# Shaping a nanobody against an ArsR family regulator

The target, an ArsR family transcriptional regulator from the TACK group of archaea: MSNSFLENPENEIEVLMGDIVRVLGLLLGRLWLSELCSEVSAFRTSLGRPQDFSEKDLKNAIKRLEDLKIVSVEEGLRATFGAPEQDFLVGLNVAVPIIEFLSKDEDVKRYRLLLKGS

The starting nanobody, numbered sequentially rather than by an antibody scheme: QVQLQESGGGLVQPGGSLRLSCAASGLTSSNYLMSWYRQAPGKERELVATTFSSTGSNQYADSVKGRFTISRDNAKNTVSLQMNSLKPEDTAVYYCNLMLGDRGDGGPYWGQGTQVTVSS

Predicted complex (target, then binder):
Amino acid sequence: MSNSFLENPENEIEVLMGDIVRVLGLLLGRLWLSELCSEVSAFRTSLGRPQDFSEKDLKNAIKRLEDLKIVSVEEGLRATFGAPEQDFLVGLNVAVPIIEFLSKDEDVKRYRLLLKGS
Amino acid sequence: QVQLQESGGGLVQPGGSLRLSCAASGLTSSNYLMSWYRQAPGKERELVATTFSSTGSNQYADSVKGRFTISRDNAKNTVSLQMNSLKPEDTAVYYCNLMLGDRGDGGPYWGQGTQVTVSS
């Protein structure tokens, strides 16, 4: 299956989809939707890309990634200091094309270099 | 500092078996993607098998499905590749590759390789 949004995004949602894949690839774990929102924002900011997106945009991008089988989404209860909160747990589905993309991605490489320098 | 050391390569006859091991040290995260790649003379390095620590998911190249099995030993921080029913076309230098779920020091990290030769 083509993952053209990773290399040649055609709109803002496709850019966001690519950022989600990169962030999940950097952490190689599952993130709650609320955590993913923060991580994507930090990713963009570190790369000098102060783009805003809504939670609705993030959910839309995640749904498209789920339809493509690139991520899995599981509803659950996230622990808090208070009562557990309903949230969505998002994880990267590991496949050969995605692994190969992440190993070569310039945004991922640049982000890692910036974090080492800080 | 992350370091990878492969072992277990050697010379075997067609139909034989080998078990490769990759010992990792210096891991900063329990979330990782560990893969075996191989490179035959005159060919590009290709992915053989991969394991994802977070989900336990394993993936294989079509050419090795049913013959190779990747596994983890968390107590020893090792990942192994059991290679059965070996063929001459499996002859290559096998490399361990690690990607850590670490924003800064996530790799990729490469071992130095171990030679596997399948010949009568």

The target site is mostly helical. It offers a greasy patch around Leu26, Leu27 and Leu28, a stretch running from Val94 to Lys104, and a helix carrying Arg112, Leu115 and Lys116. Every structure and outcome here is computed, with nothing measured in a lab. Each candidate is built on the incumbent, the best design so far, and compared with it.

## CDR3 and the target's leucines

The first candidate makes the CDR3 change Gly104Arg. The starting nanobody has no reliably placed pose, so the glycine has no contacts to describe. What Gly104Arg produces is tighter predicted binding, and it becomes the incumbent. The arginine lies against target Leu115 and hydrogen-bonds to its backbone. A long side chain with a polar tip can do both jobs, which may help settle the loop.

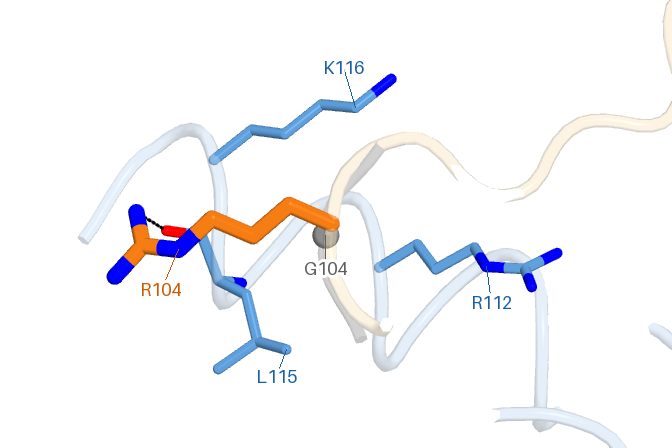
Gly104Arg beside target Arg112, Leu115 and Lys116, with the old side chain in gray, the new in orange and target residues in blue. In every panel, a dashed line is a polar contact in that particular model; a bond that most other predictions lack is treated as absent in the text.

Next comes Gly101Asp, at a glycine that just brushes target Leu26, Leu27 and Leu28. Per the model, this probably lowers affinity sharply, and the incumbent stays. No convincing pose remains. Aspartate brings bulk and charge to a greasy surface, and either could be the trouble.

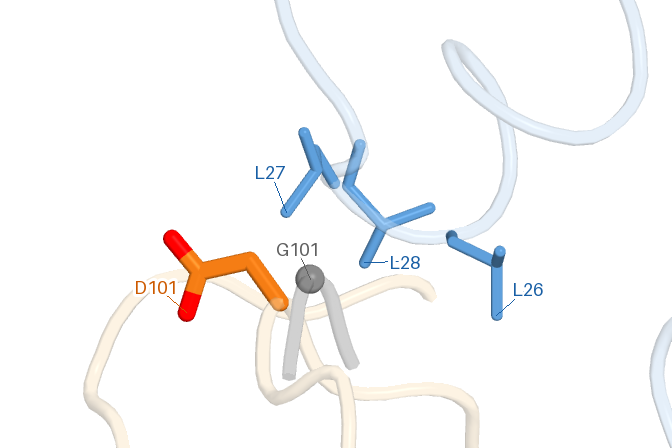
Gly101Asp beside target Leu26, Leu27 and Leu28.

Met99Asp and Leu100Phe arrive together. The methionine rests on target Leu102 and Ser103, while the leucine grazes target Leu26, Leu28 and Arg112. Predicted affinity goes up, and both changes join the incumbent. Asp99 forms a salt bridge with target Arg112, and the Phe100 ring nestles among target Leu26, Leu28, Leu102, Ser103 and Arg112. Pairing a charge and filling a hydrophobic hollow are both plausible gains, though the credit cannot be divided.

The surrounding interface shifts too. Binder Glu44 pairs with target Lys104, the binder's Gly106 backbone bonds to target Arg112, and binder Gly101 takes over from Asp102 in bonding to the target's Leu26 backbone. Binder Asn31 and Leu33 lose their packing on target Leu28 and Val94, respectively.

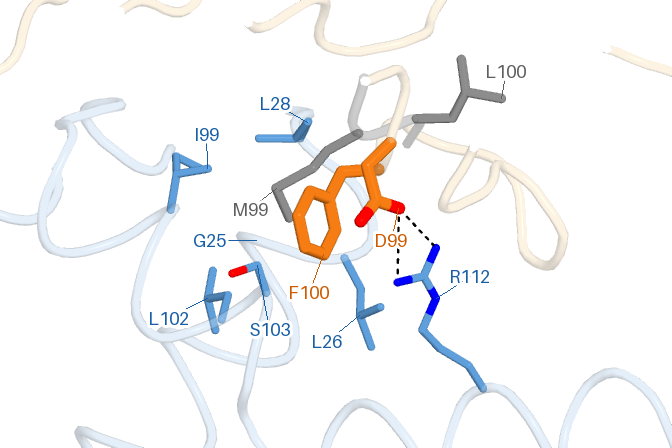
Met99Asp and Leu100Phe among target Leu26, Leu28, Leu102, Ser103 and Arg112.

Asp99Ser with Phe100Leu alters the same pair, the salt bridge to target Arg112 and the ring among the leucines. The result is much weaker predicted binding, and the model can no longer place the nanobody. Serine lacks the charge and leucine covers less surface, so either loss might be responsible.

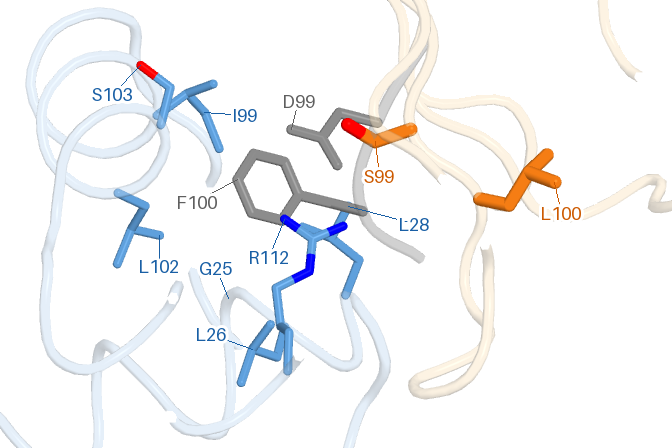
Asp99Ser and Phe100Leu, laid onto the incumbent's pose, near target Leu26, Leu28 and Arg112.

## CDR1 and CDR3 around the hydrophobic patch

The next candidate combines Leu33Lys and Gly101Ser. CDR1's Leu33 sits against target Leu28 and Ile99, and Gly101 bonds backbone to backbone with target Leu26. The model suggests a steep fall in affinity, with no dependable pose. Lysine would put a charge between hydrophobic side chains, and serine could crowd the backbone contact.

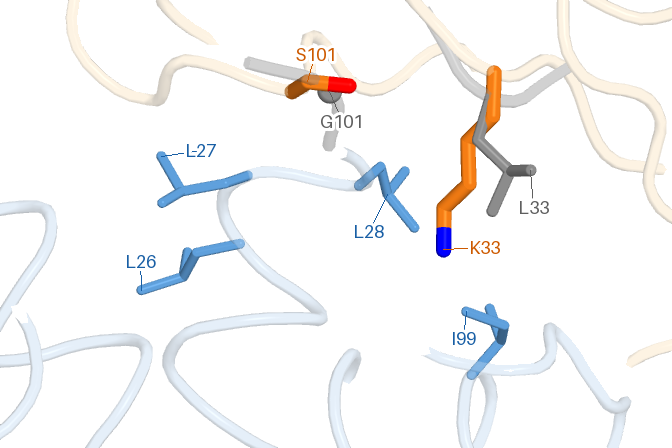
Leu33Lys and Gly101Ser, laid onto the incumbent's pose, beside target Leu26, Leu28 and Ile99.

Phe100Leu now comes with Pro108Val, pairing the well-packed ring with a proline that only skims target Arg112. Predicted affinity drops a long way, and the pose becomes uncertain. Both candidates that restore Leu100 fare badly, which points toward the ring, although losing proline's stiffness could also unsettle CDR3.

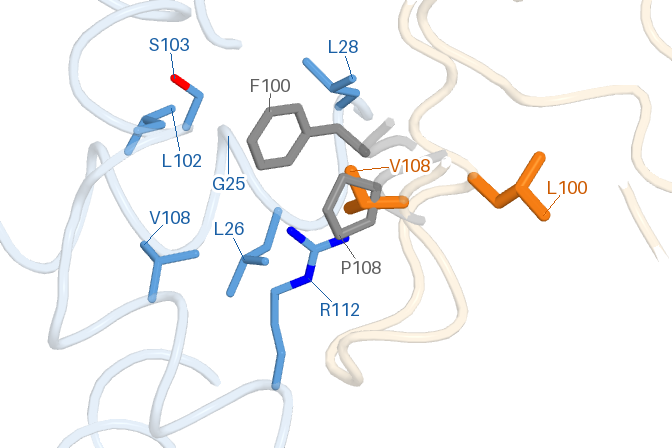
Phe100Leu and Pro108Val, laid onto the incumbent's pose, near target Leu26, Leu28, Val108 and Arg112.

Asp102Lys and Arg104Thr change two lightly engaged residues. Asp102 grazes target Leu26, and Arg104 by now only brushes target Leu115 and Ser118. Together they produce far weaker modelled binding and no trustworthy pose. Such faint contacts do not explain the loss, but reversing one charge and removing another might reshape the loop.

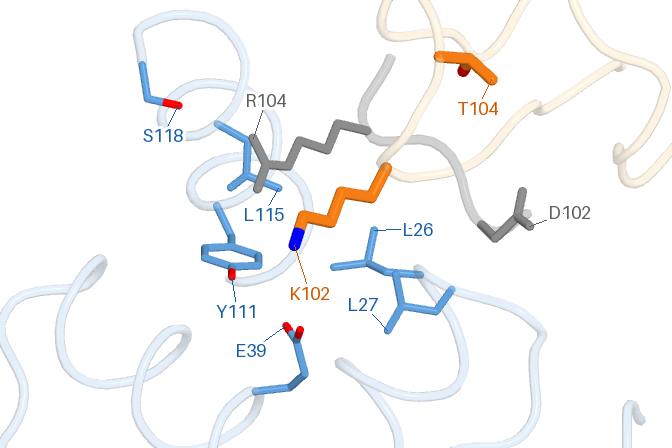
Asp102Lys and Arg104Thr, laid onto the incumbent's pose, near target Leu26, Glu39, Leu115 and Ser118.

Phe100Ile with Arg104Ser replaces the ring on target Leu26, Leu28 and Leu102, along with the arginine near target Leu115. Per the model, this probably cuts affinity heavily. No clear pose emerges. Branched isoleucine may be a poor substitute for a flat ring, though the shortened position 104 is equally suspect.

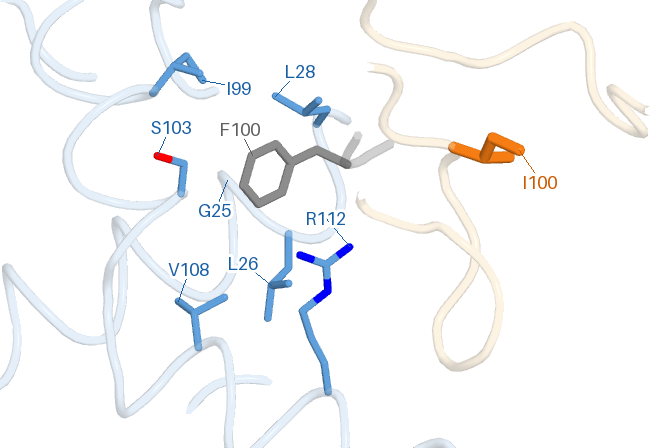
Phe100Ile, laid onto the incumbent's pose, among target Leu26, Leu28, Ile99 and Arg112.

## The target's C-terminal helix

Arg104Tyr is made alone, at the arginine that skims target Leu115 and Ser118. Predicted affinity goes down sharply. A pose survives, with the tyrosine grazing target Lys116 and the binder's Gly107 backbone gaining a hydrogen bond to that lysine. The contacts give no explanation, but position 104 may prefer a flexible, positive side chain.

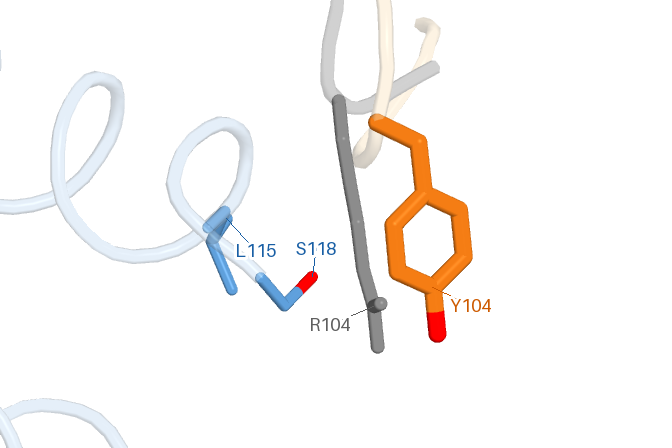
Arg104Tyr beside target Leu115 and Ser118.

Phe100Trp and Gly107Arg enlarge both the ring in the leucine hollow and a glycine whose backbone bonds to target Arg112. What they produce is much weaker predicted binding, without a settled pose. Tryptophan may overfill the hollow, and the new arginine could be repelled by target Arg112 and Lys116.

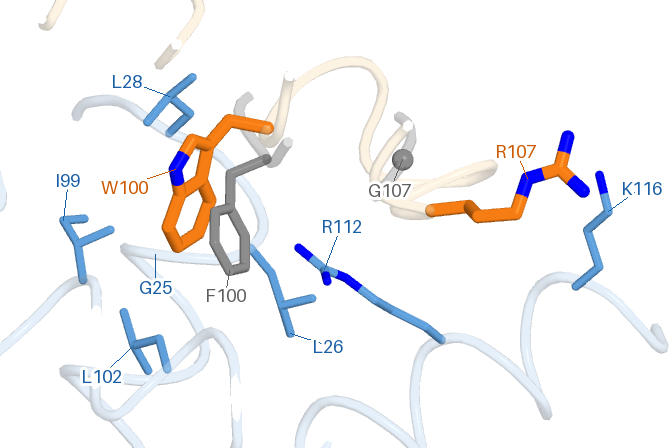
Phe100Trp and Gly107Arg near target Leu26, Leu28, Arg112 and Lys116.

## The loops around target Leu28

Leu33Tyr changes only the CDR1 leucine that leans on target Leu28 and Ile99. The model expects a large loss of affinity and finds no reliable pose. Tyrosine is bulkier and has a polar tip. Taken with the lysine candidate, this suggests a spot suited to a modest hydrophobic side chain.

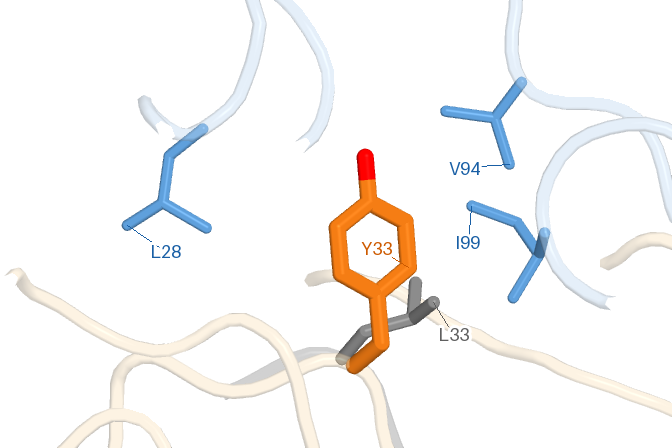
Leu33Tyr beside target Leu28, Val94 and Ile99.

Phe52Trp comes with Pro108Glu. CDR2's Phe52 lies on target Leu28 and Val94, while Pro108 is at the edge of target Arg112. Predicted affinity plunges, and the nanobody's placement is again unclear. Glutamate near an arginine looks attractive, but a looser loop or an oversized tryptophan could outweigh any benefit.

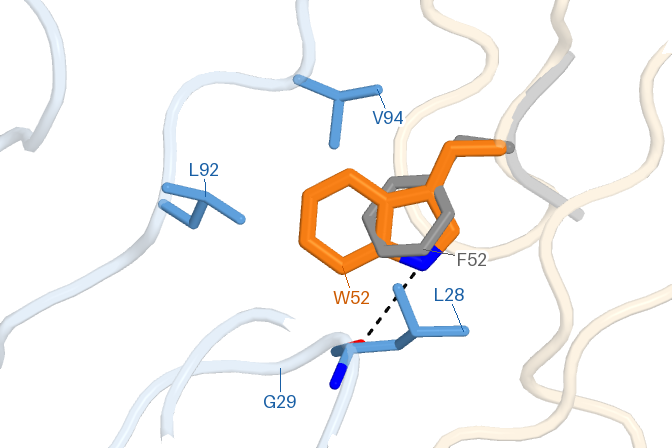
Phe52Trp near target Leu28, Gly29, Leu92 and Val94.

Gly101Ser returns by itself, at the backbone hydrogen bond to target Leu26. It produces far weaker modelled binding and no credible pose, so it could account for the earlier result with Leu33Lys. Since both serine and aspartate fare badly here, the loop probably needs glycine's small size or backbone freedom.

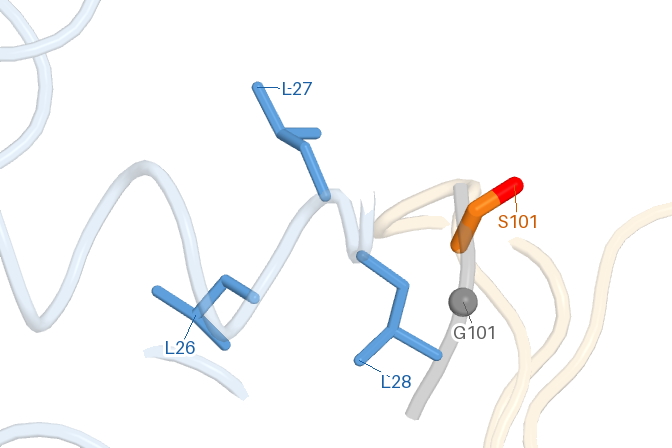
Gly101Ser beside target Leu26, Leu27 and Leu28.

## Target Arg112 and the rim of the site

Asp99Glu and Gly107Gln alter two partners of target Arg112, one through a salt bridge and one through its backbone. Per the model, affinity probably falls a great deal, and no firm pose is found. Glutamate keeps the charge but may overshoot, while glutamine may hinder a turn that glycine allows.

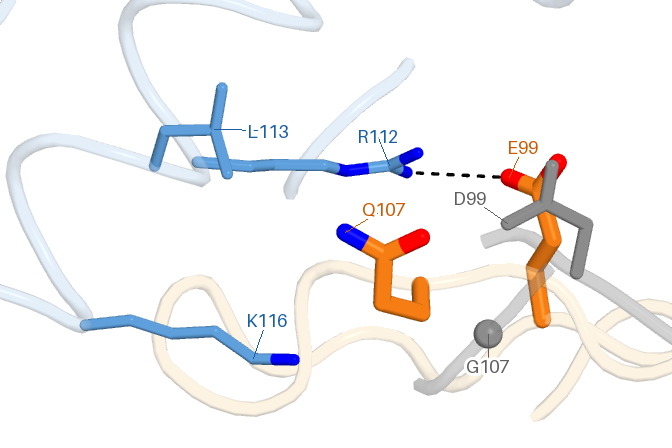
Asp99Glu and Gly107Gln near target Arg112, Leu113 and Lys116.

Phe52Met and Arg104Lys replace the ring on target Leu28 and Val94 and the arginine brushing target Leu115 and Ser118. Predicted affinity rises, and this candidate becomes the incumbent. Met52 packs against target Leu28 alone, the binder's Lys104 lightly touches target Leu115, Lys116 and Ser118, and binder Asn31 gains a hydrogen bond to the target's Leu27 backbone. Pliable methionine may let CDR1 settle while lysine preserves the charge, but neither change is tested alone.

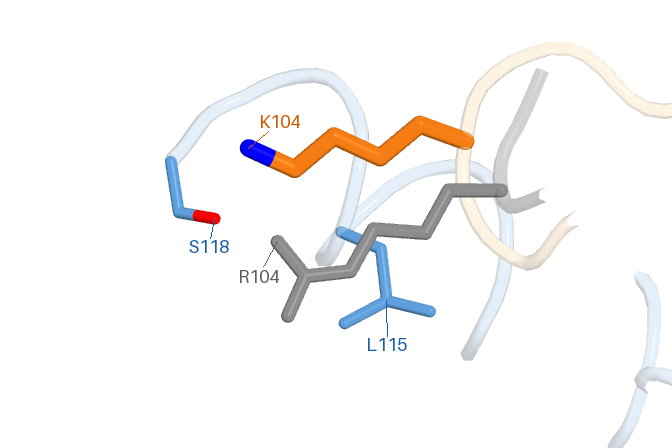
Arg104Lys beside target Leu115 and Ser118.

Gln59Leu and Asp102Leu make two polar positions greasy. Gln59 rests on target Val94, and Asp102 grazes target Leu26. The pair produces much weaker predicted binding, so the incumbent stands. Leu59 reaches target Val94 and Ala95. The binder's Leu102 bonds to the target's Leu26 backbone and packs against target Leu26, Tyr111, Arg112 and Leu115, while binder Pro108 settles on Arg112. However, binder Asn31 loses its hydrogen bond, Leu33 leaves target Ile99, and Met52 leaves target Leu28. The new packing seems to come at the expense of CDR1 and CDR2.

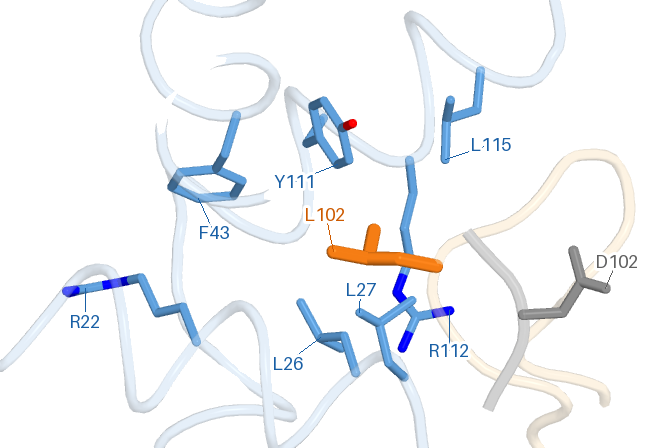
Asp102Leu, with the old binder laid onto the new pose, near target Leu26, Tyr111, Arg112 and Leu115.

## What this target wants

The best design carries Phe52Met, Met99Asp, Leu100Phe and Gly104Lys: QVQLQESGGGLVQPGGSLRLSCAASGLTSSNYLMSWYRQAPGKERELVATTMSSTGSNQYADSVKGRFTISRDNAKNTVSLQMNSLKPEDTAVYYCNLDFGDRKDGGPYWGQGTQVTVSS

Its predicted binding is far better than the start's, though the modelled interface is only moderately confident.

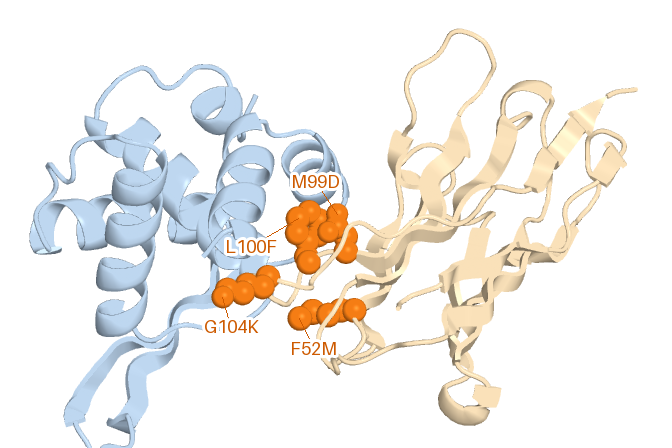
The whole final complex, with the target in pale blue, the binder in pale orange and side chains that differ from the start as orange spheres.

The predictions favor a hydrophobic center built on target Leu26 and Leu28. On the binder, that means phenylalanine at 100, a modest aliphatic residue at 33, methionine or phenylalanine at 52, and glycine at 101 for the backbone bond. Around it they favor Asp99 facing target Arg112, supported by the backbones of Gly106 and Gly107, and a long, positive side chain at 104.

Other modelled contacts go untested. Binder Arg103 pairs with target Glu39, framework Glu44 pairs with target Lys104, and framework Leu47 lies on target Val96, Ile99 and Glu100.

The predictions weigh most clearly against a side chain at binder position 101 and tyrosine at 33 or 104. Paired changes also caution against replacing Phe100, Asp99, Gly107 or Pro108, and against adding hydrophobic contacts that displace the ones already there.